# Side-chain substitutions in a minibinder against ribosomal RNA large subunit methyltransferase H

## The target and its site

The target was ribosomal RNA large subunit methyltransferase H from a Bacteroidia bacterium, a member of an enzyme family that methylates 23S ribosomal RNA.

Target sequence: MKVELLVIGKVKQGFVNEGIAEYEKRIKHFVKFKINRLPSPKIKSKDEIQIVNAESLKLLSQIDKQDNLILLEIGGKSYNTLQFSKFIDKNINGFGGKTIFLIGGAYGVSDELKKRANHKISMSEFTFTHDMAQLILLEQLYRGYTVLNKIPYHH

The binder was a 93-residue minibinder with this starting sequence: GKAEADAKLLKELNAQAEVIKARLKALVDYVLGKLPNDPEVVRQILNLKDRVEAMLAFYEKAPLSDKPNVIIVLNETLDENTVKFSKIIAEKQ

Predicted starting complex, target first:
Amino acid sequence: MKVELLVIGKVKQGFVNEGIAEYEKRIKHFVKFKINRLPSPKIKSKDEIQIVNAESLKLLSQIDKQDNLILLEIGGKSYNTLQFSKFIDKNINGFGGKTIFLIGGAYGVSDELKKRANHKISMSEFTFTHDMAQLILLEQLYRGYTVLNKIPYHH
Amino acid sequence: GKAEADAKLLKELNAQAEVIKARLKALVDYVLGKLPNDPEVVRQILNLKDRVEAMLAFYEKAPLSDKPNVIIVLNETLDENTVKFSKIIAEKQ
């Protein structure tokens, strides 16, 4: 069983990078985890549709047919902490294969990538920067694992 | 005019797609030739083959305006995986 965060682009702020590294380390105590960070496609178009399609194709190039894809998007299903812990147990631990959490770029994702997703979840009705969304997701994933393993962290 | 220029571009892009198909075959044959009895490596290279073939099918259906970007992503995918599998083979031999 493996869990992966799949993203395009660099995290620009040092404190966000440090936070991401901390929660990556903590998550690795519960599950085999890595971050797969892709460079942006080397295209010259400024057309948002062409950018979204190229980014989404590059993301799809990293996803095997049998992978369990969890897309983060505003229209996805919302969870509180206990519900998310149950989601992890059922849909990640219960799956047994590789699970990929995916955060789209600034322009979202293509219809092809949305159709490929096995699950669509939302962290908040609030908008986060791409960098902060990564940190918040990792903290929430860690928090979910602490609840499952009865480790004091969530109140 | 424009129709003649579009036909020339399409022909050039299709030739590039054929090179990509050949690159994929060469990589798959190479990896399977070096590590035919490693089930995880065999699974990984066959998964790559499936992904790139799906991307090539998408290329065939894409409008001409998107085809150059699909070729770029295809080449990047092959470049990255050539490096990845070369490292795997070096580590296991």

The site centred on a helical stretch of the target from Q50 to Q62, which presented nonpolar side chains such as A54 and L57 among polar ones such as N53, K58 and S61. Loops flanked it, with P41 to S45 on one side and I63 to Q66 on the other, and E112 lay nearby on a separate helix. The binder faced this surface with its helices 2 and 3.

Nothing was tested at the bench, so all structures and binding effects described here are model predictions. In each round, one substitution was made in the working design, the best binder up to that point, and the two were compared.

## Helix 3 along the target helix and the I43 loop

Round 1 tested V73->T on binder helix 3, where valine packed against target A54, L57 and K58. Predicted affinity fell sharply, and valine was retained. The variant could not be placed on the target with confidence. Threonine has nearly the shape of valine but carries a hydroxyl in place of a methyl, which suggested that this patch accommodated a polar group poorly.

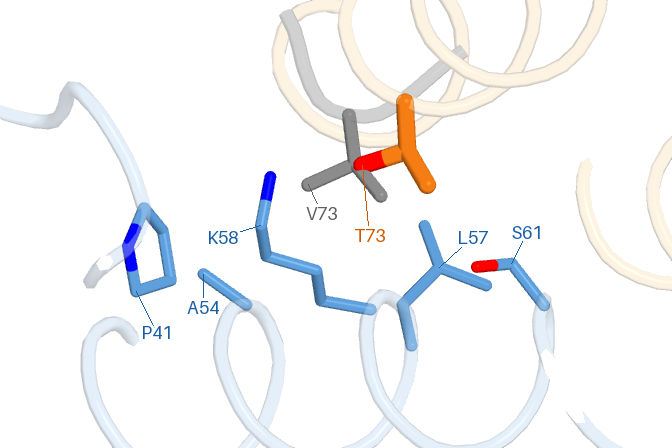
V73->T near target A54, L57 and K58, with the old side chain in gray, the new one in orange and target residues in blue. Each close-up shows one of several predicted models, with close polar atoms joined by dashes; only those that persist from model to model count as bonds in the text.

In round 2, I72->V shortened a helix 3 side chain that rested on target I43. The variant was predicted to bind much more tightly and became the working design. Valine still touched I43, and binder N69 gained a hydrogen bond to target S45. The smaller side chain may have let the loop settle differently against the helix, although the contacts did not establish a cause.

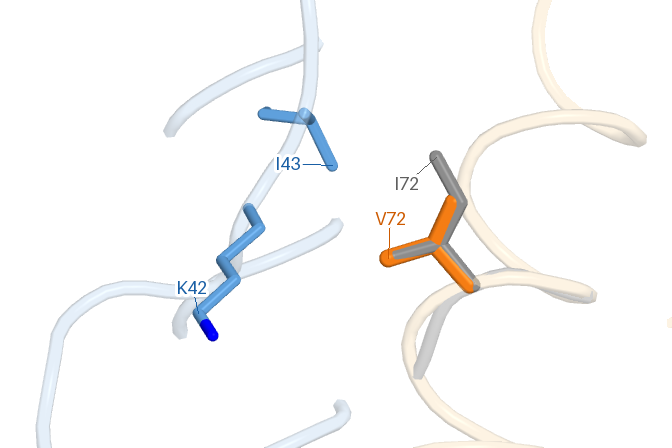
I72->V beside target K42 and I43.

Round 3 introduced D66->L near the start of helix 3, where aspartate only grazed target Q50 and N53. This was predicted to be highly damaging and was dropped. Leucine lay against Q50, to which binder N69 now formed a hydrogen bond, but N69 lost its bond to target S45 and binder M55 lost contact with target L57. A nonpolar group among these polar side chains appeared to disturb contacts well beyond its own position.

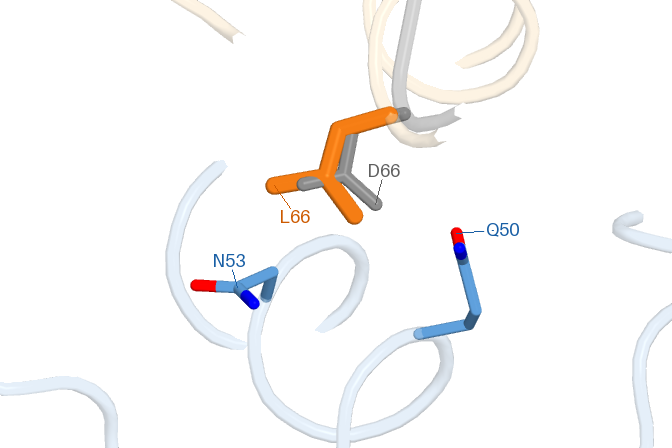
D66->L with target Q50 and N53.

## Helix 2 facing L57, S61 and D64

The substitution in round 4 was R51->I on binder helix 2. Arginine formed a salt bridge with target D64, donated a hydrogen bond to the backbone of S61, and packed on S61 and I63. The variant was predicted to bind far worse, so arginine stayed. Isoleucine touched only S61, and contacts were also lost between binder M55 and target S61, binder F58 and target E112, and binder N69 and target S45. A short hydrocarbon cannot supply arginine's charge or hydrogen bonds, which probably accounted for much of the loss.

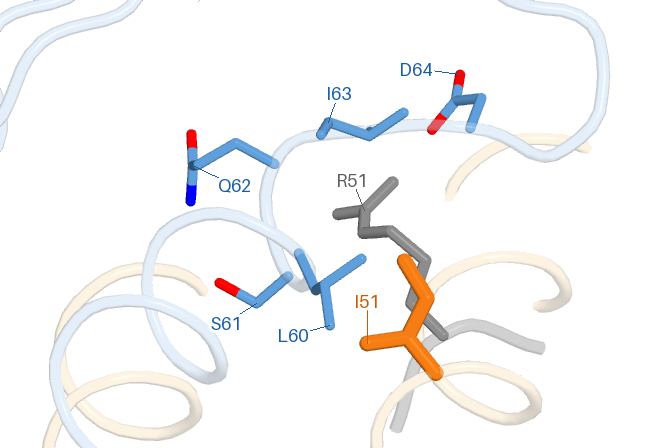
R51->I beside target residues L60 to D64.

Round 5 made A54->M in binder helix 2, at an alanine with no persistent target contact. Predicted affinity rose, and methionine was carried forward. It made no persistent contact either, but binder R51 exchanged its packing on target S61 for packing on D64, and binder D66 gained a hydrogen bond to target N53. The benefit therefore seemed indirect, perhaps arising from a small change in how the helices sat on the target.

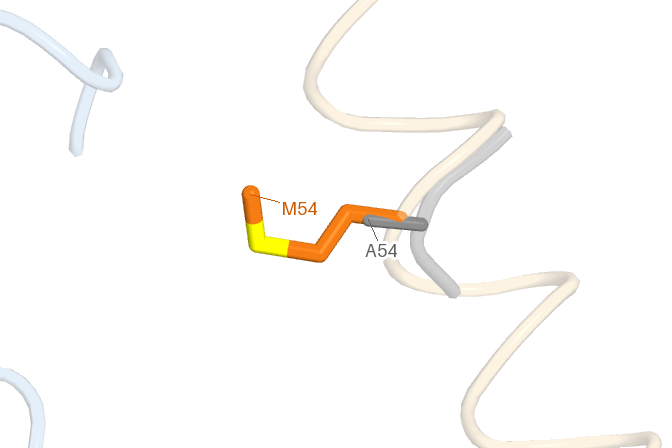
A54->M in the binder, with no target residue near enough to be drawn.

Next door, binder M55 lay across target L57 and S61, and round 6 tested M55->I. The variant underperformed by a wide margin in silico and was set aside. Isoleucine kept S61 but not L57, and the hydrogen bonds from binder D66 to target N53 and from binder N69 to target S45 disappeared. Both side chains are nonpolar, so shape was the likely issue: methionine is long and flexible, whereas isoleucine is shorter and branches next to the backbone.

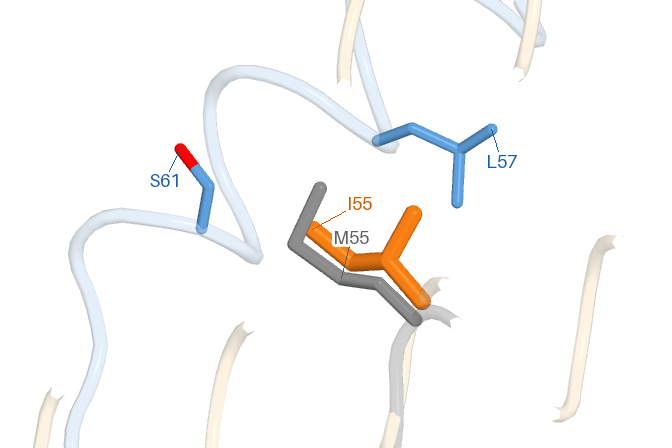
M55->I with target L57 and S61.

## The N53 side of the site

Round 7 applied D66->L to the updated working design, in which the aspartate was hydrogen-bonded to target N53. The variant was predicted to bind much more weakly and was not kept. No reliable arrangement of the complex emerged, so new contacts could not be assigned. Leucine's inability to accept the hydrogen bond was a plausible contributor.

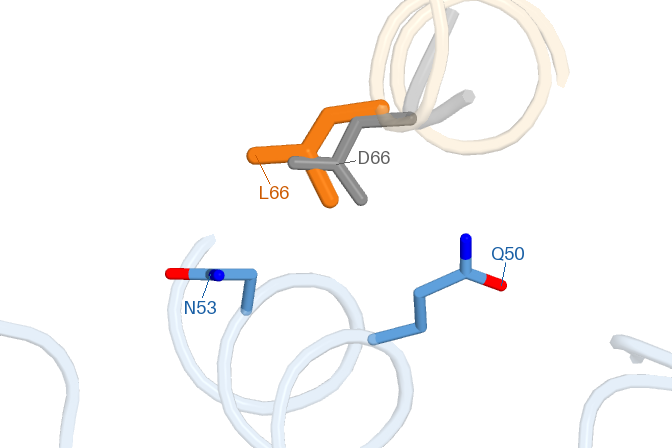
D66->L next to target Q50 and N53.

In round 8, V70->Y placed an aromatic ring on helix 3, where valine had contacted target L57. The substitution was predicted to be advantageous and entered the working design. Tyrosine covered target N53 as well as L57, while binder M54 came to rest on target L60 and binder D66 added packing against N53. The ring probably filled space along the target helix that valine had left open.

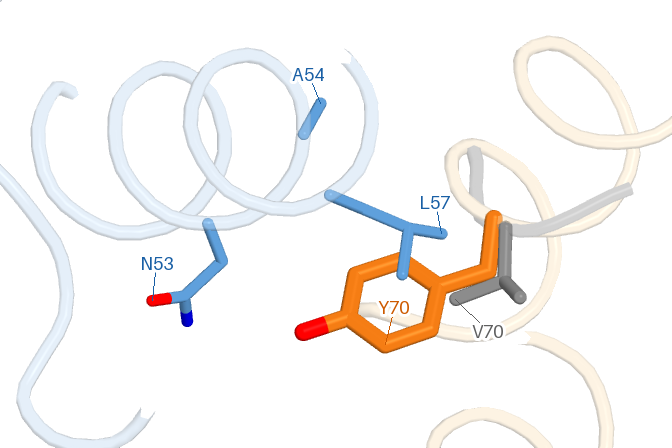
V70->Y against target N53, A54 and L57.

Round 9 examined D66->L alongside the new tyrosine, with the aspartate now both packed against and hydrogen-bonded to target N53. Predicted affinity fell steeply, and aspartate remained. Leucine touched target I49, Q50 and N53, and hydrogen bonds appeared from binder N47 to target Q66 and from binder N69 and the S65 backbone to target Q50. However, binder M55 and F58 both lost target L57, and N69 no longer packed on target I43. As in round 3, leucine seemed to draw the binder toward Q50 at the expense of packing on L57.

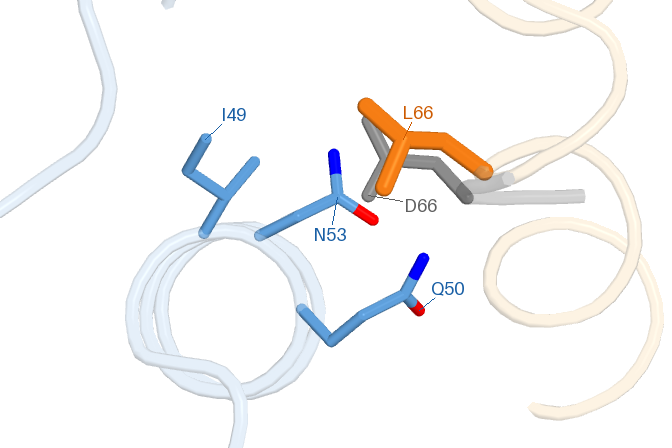
D66->L among target I49, Q50 and N53.

Round 10 used Y70->F to remove the hydroxyl from the binder ring that lay on target N53 and L57. The change was predicted to be tolerated, with no clear gain, and tyrosine was kept. Phenylalanine made the same contacts, implying that the ring, rather than its hydroxyl, provided the benefit in round 8.

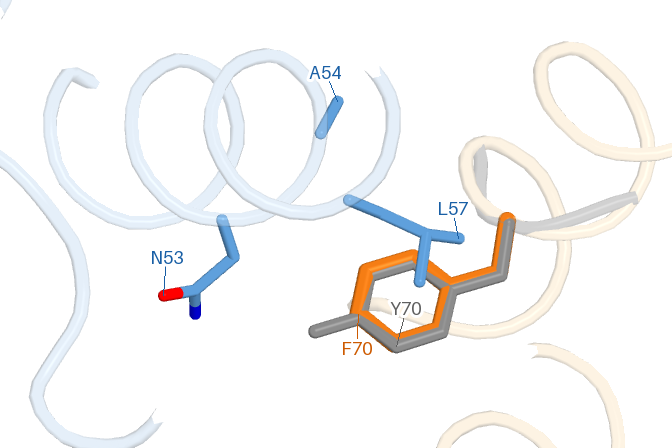
Y70->F over target N53, A54 and L57.

## Helix 2 at the D64 loop and E112

By round 11, which tested R51->Q, the binder arginine packed along target Q62, I63 and D64 while keeping its D64 salt bridge and S61 backbone hydrogen bond. The glutamine variant was predicted to bind far more weakly and was discarded. It touched S61 and hydrogen-bonded to the backbone of I63, but did not engage D64. A neutral hydrogen-bonding group apparently could not replace arginine's reach and positive charge.

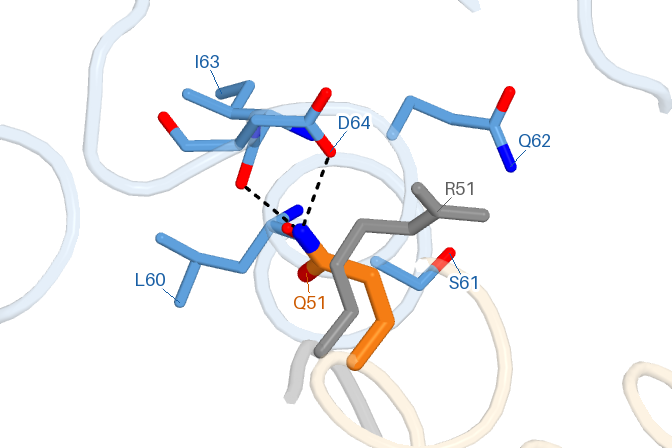
R51->Q with target S61, Q62, I63 and D64.

Round 12 enlarged a helix 2 ring through F58->W. The binder phenylalanine packed on target L57, L60 and E112. Predicted affinity was essentially unchanged, and the working design kept phenylalanine. Tryptophan preserved those contacts and extended to target S56 and L113. There was evidently room for a larger ring, but touching more of the target brought no predicted advantage.

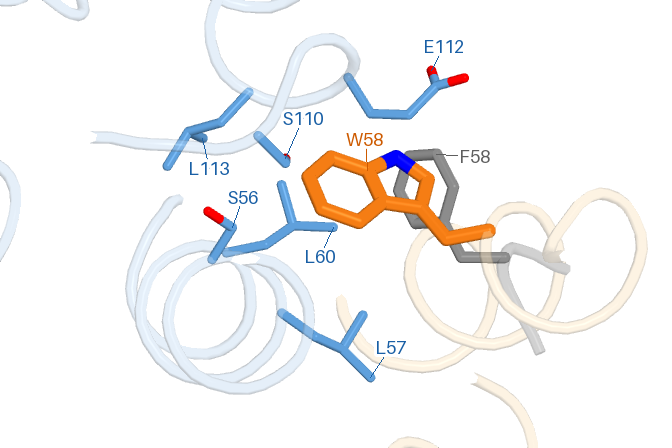
F58->W surrounded by target S56, L57, L60, E112 and L113.

## Helix 3 between I43 and K58

In round 13, V72->I restored the original binder residue where valine packed on target I43. The two versions performed about equally in silico, and valine stayed. Isoleucine also packed on I43. The contacts did not explain why the large difference of round 2 had vanished, but the preference may have depended on the rest of the binder, which had since acquired M54 and Y70.

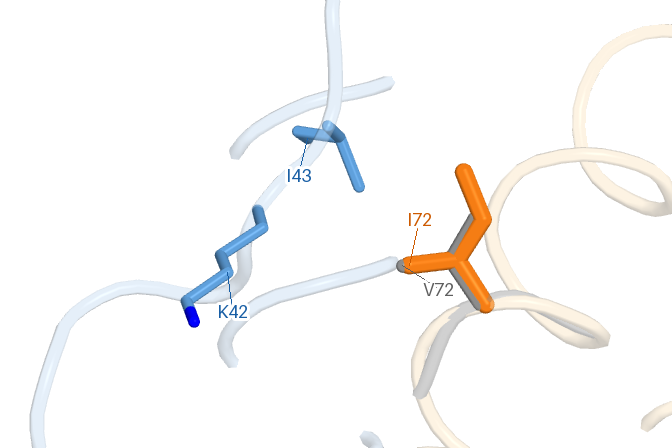
V72->I next to target K42 and I43.

Round 14 tested V73->I, adding a carbon to the binder side chain that sat on target A54, L57 and K58. The variant was predicted to bind about as well as the working design and was not adopted. Isoleucine kept L57 and K58 and touched P41 in place of A54. Binder E76 lost its hydrogen bond to the target K42 backbone, and binder E80 lost its salt bridge with K58. Preserving nonpolar packing seemed to matter more here than these outlying polar contacts.

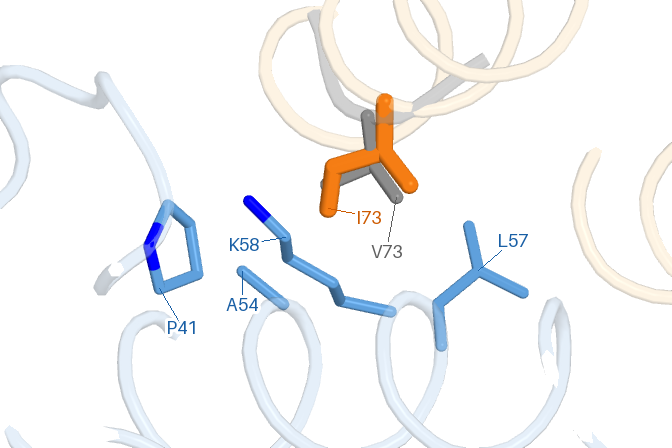
V73->I among target P41, A54, L57 and K58.

Binder N69, which packed on target I43 and hydrogen-bonded to S45, underwent N69->W in round 15. The substitution was predicted to be severely damaging and was rejected. Tryptophan contacted target P41, I43 and A54 and bonded to the A54 backbone instead of S45. On helix 2, binder N47 gained a hydrogen bond to target Q66, while R51 packed on S61 in place of Q62, I63 and D64. The bulky ring may have wedged between the target's loop and helix and shifted the binder.

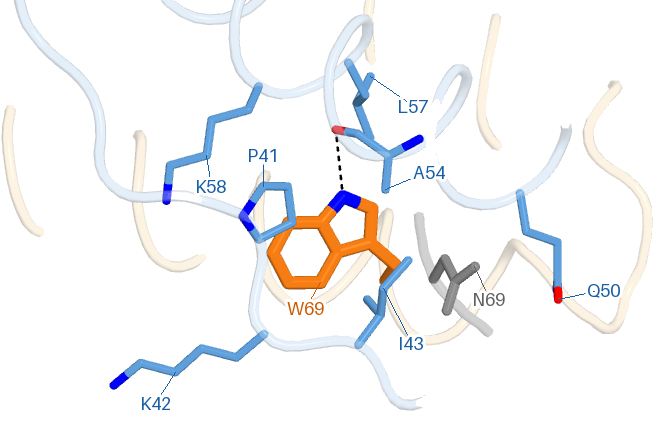
N69->W with target P41, I43, Q50 and A54.

## Contacts along the target helix from A54 to D64

Round 16 made R51->T, replacing the binder arginine that spanned the target from the S61 backbone to the D64 carboxylate. The variant was predicted to bind worse, and arginine was retained. Threonine only packed on S61, consistent with a need for a long, positively charged side chain. The contacts did not show why the penalty was milder than with isoleucine or glutamine.

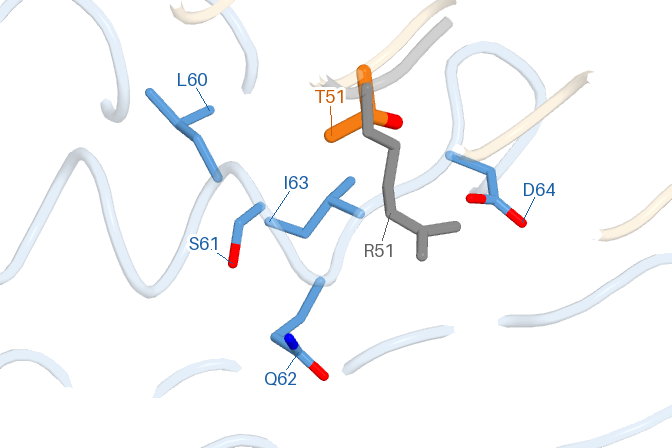
R51->T near target S61, I63 and D64.

In round 17, F58->N put a small amide in place of the binder ring that covered target L57, L60 and E112. Predicted affinity dropped substantially, so phenylalanine remained. Asparagine and binder Y70 each hydrogen-bonded to E112, but position 58 no longer touched either leucine. Binder M54 also lost target L60, M55 lost L57, and R51 lost Q62. Hydrogen bonds to an exposed glutamate compete with water and probably could not repay the loss of nonpolar packing.

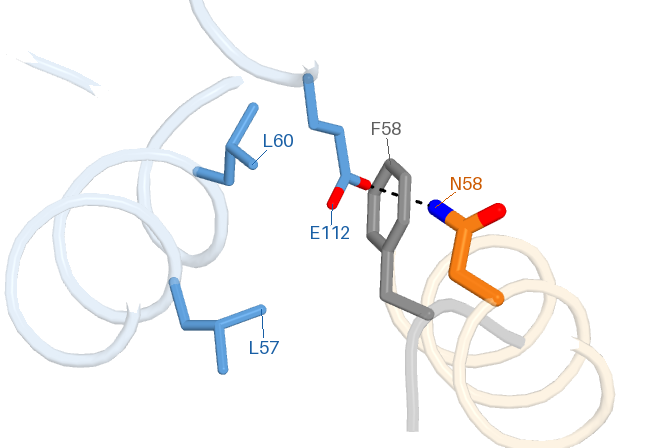
F58->N with target L57, L60 and E112.

Round 18 tested V73->A, trimming the binder valine that contacted target A54, L57 and K58. The variant underperformed heavily in silico and was not carried forward. Its position on the target was too uncertain for contacts to be read. Taken with the threonine and isoleucine variants, this suggested that the position needed both nonpolar character and more bulk than a methyl group.

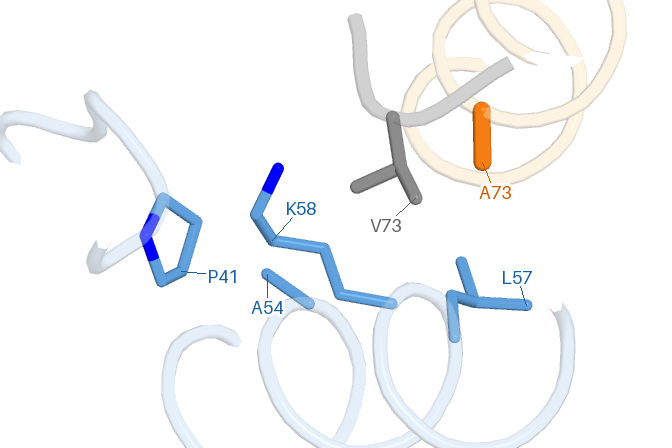
V73->A near target P41, A54, L57 and K58.

## The resulting complex

The best design overall was the one reached in round 8, carrying I72->V + A54->M + V70->Y. It was predicted to bind much more tightly than the starting design, and its interface was modelled with confidence.

Final sequence: GKAEADAKLLKELNAQAEVIKARLKALVDYVLGKLPNDPEVVRQILNLKDRVEMMLAFYEKAPLSDKPNYIVVLNETLDENTVKFSKIIAEKQ

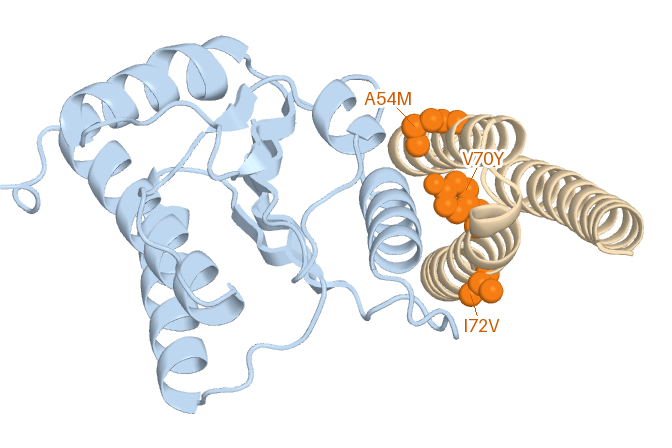
The whole final complex, with the target in pale blue, the binder in pale orange and side chains that differ from the start as orange spheres.

## What the target wants from a binder

The predictions favored a nonpolar cluster around target L57, supplied by binder positions 55, 58, 70 and 73. Methionine suited position 55 better than the branched isoleucine. Position 58 took phenylalanine or tryptophan, position 70 did well with tyrosine or phenylalanine, and position 73 accepted valine or isoleucine but neither threonine nor alanine. Methionine was preferred to alanine at binder position 54 and came to touch target L60. Against target I43, valine at position 72 was the safer choice, although isoleucine matched it in the later design.

At the edges of this cluster, the predictions favored polar side chains: arginine at binder position 51 for target D64 and the S61 backbone, aspartate at 66 for target N53, and asparagine at 69 for target S45. They argued against shorter, neutral residues at 51, leucine at 66 and a bulky ring at 69. Additional contacts were not a benefit in themselves, and substitutions that gained them while giving up packing on target L57 were predicted to bind much worse.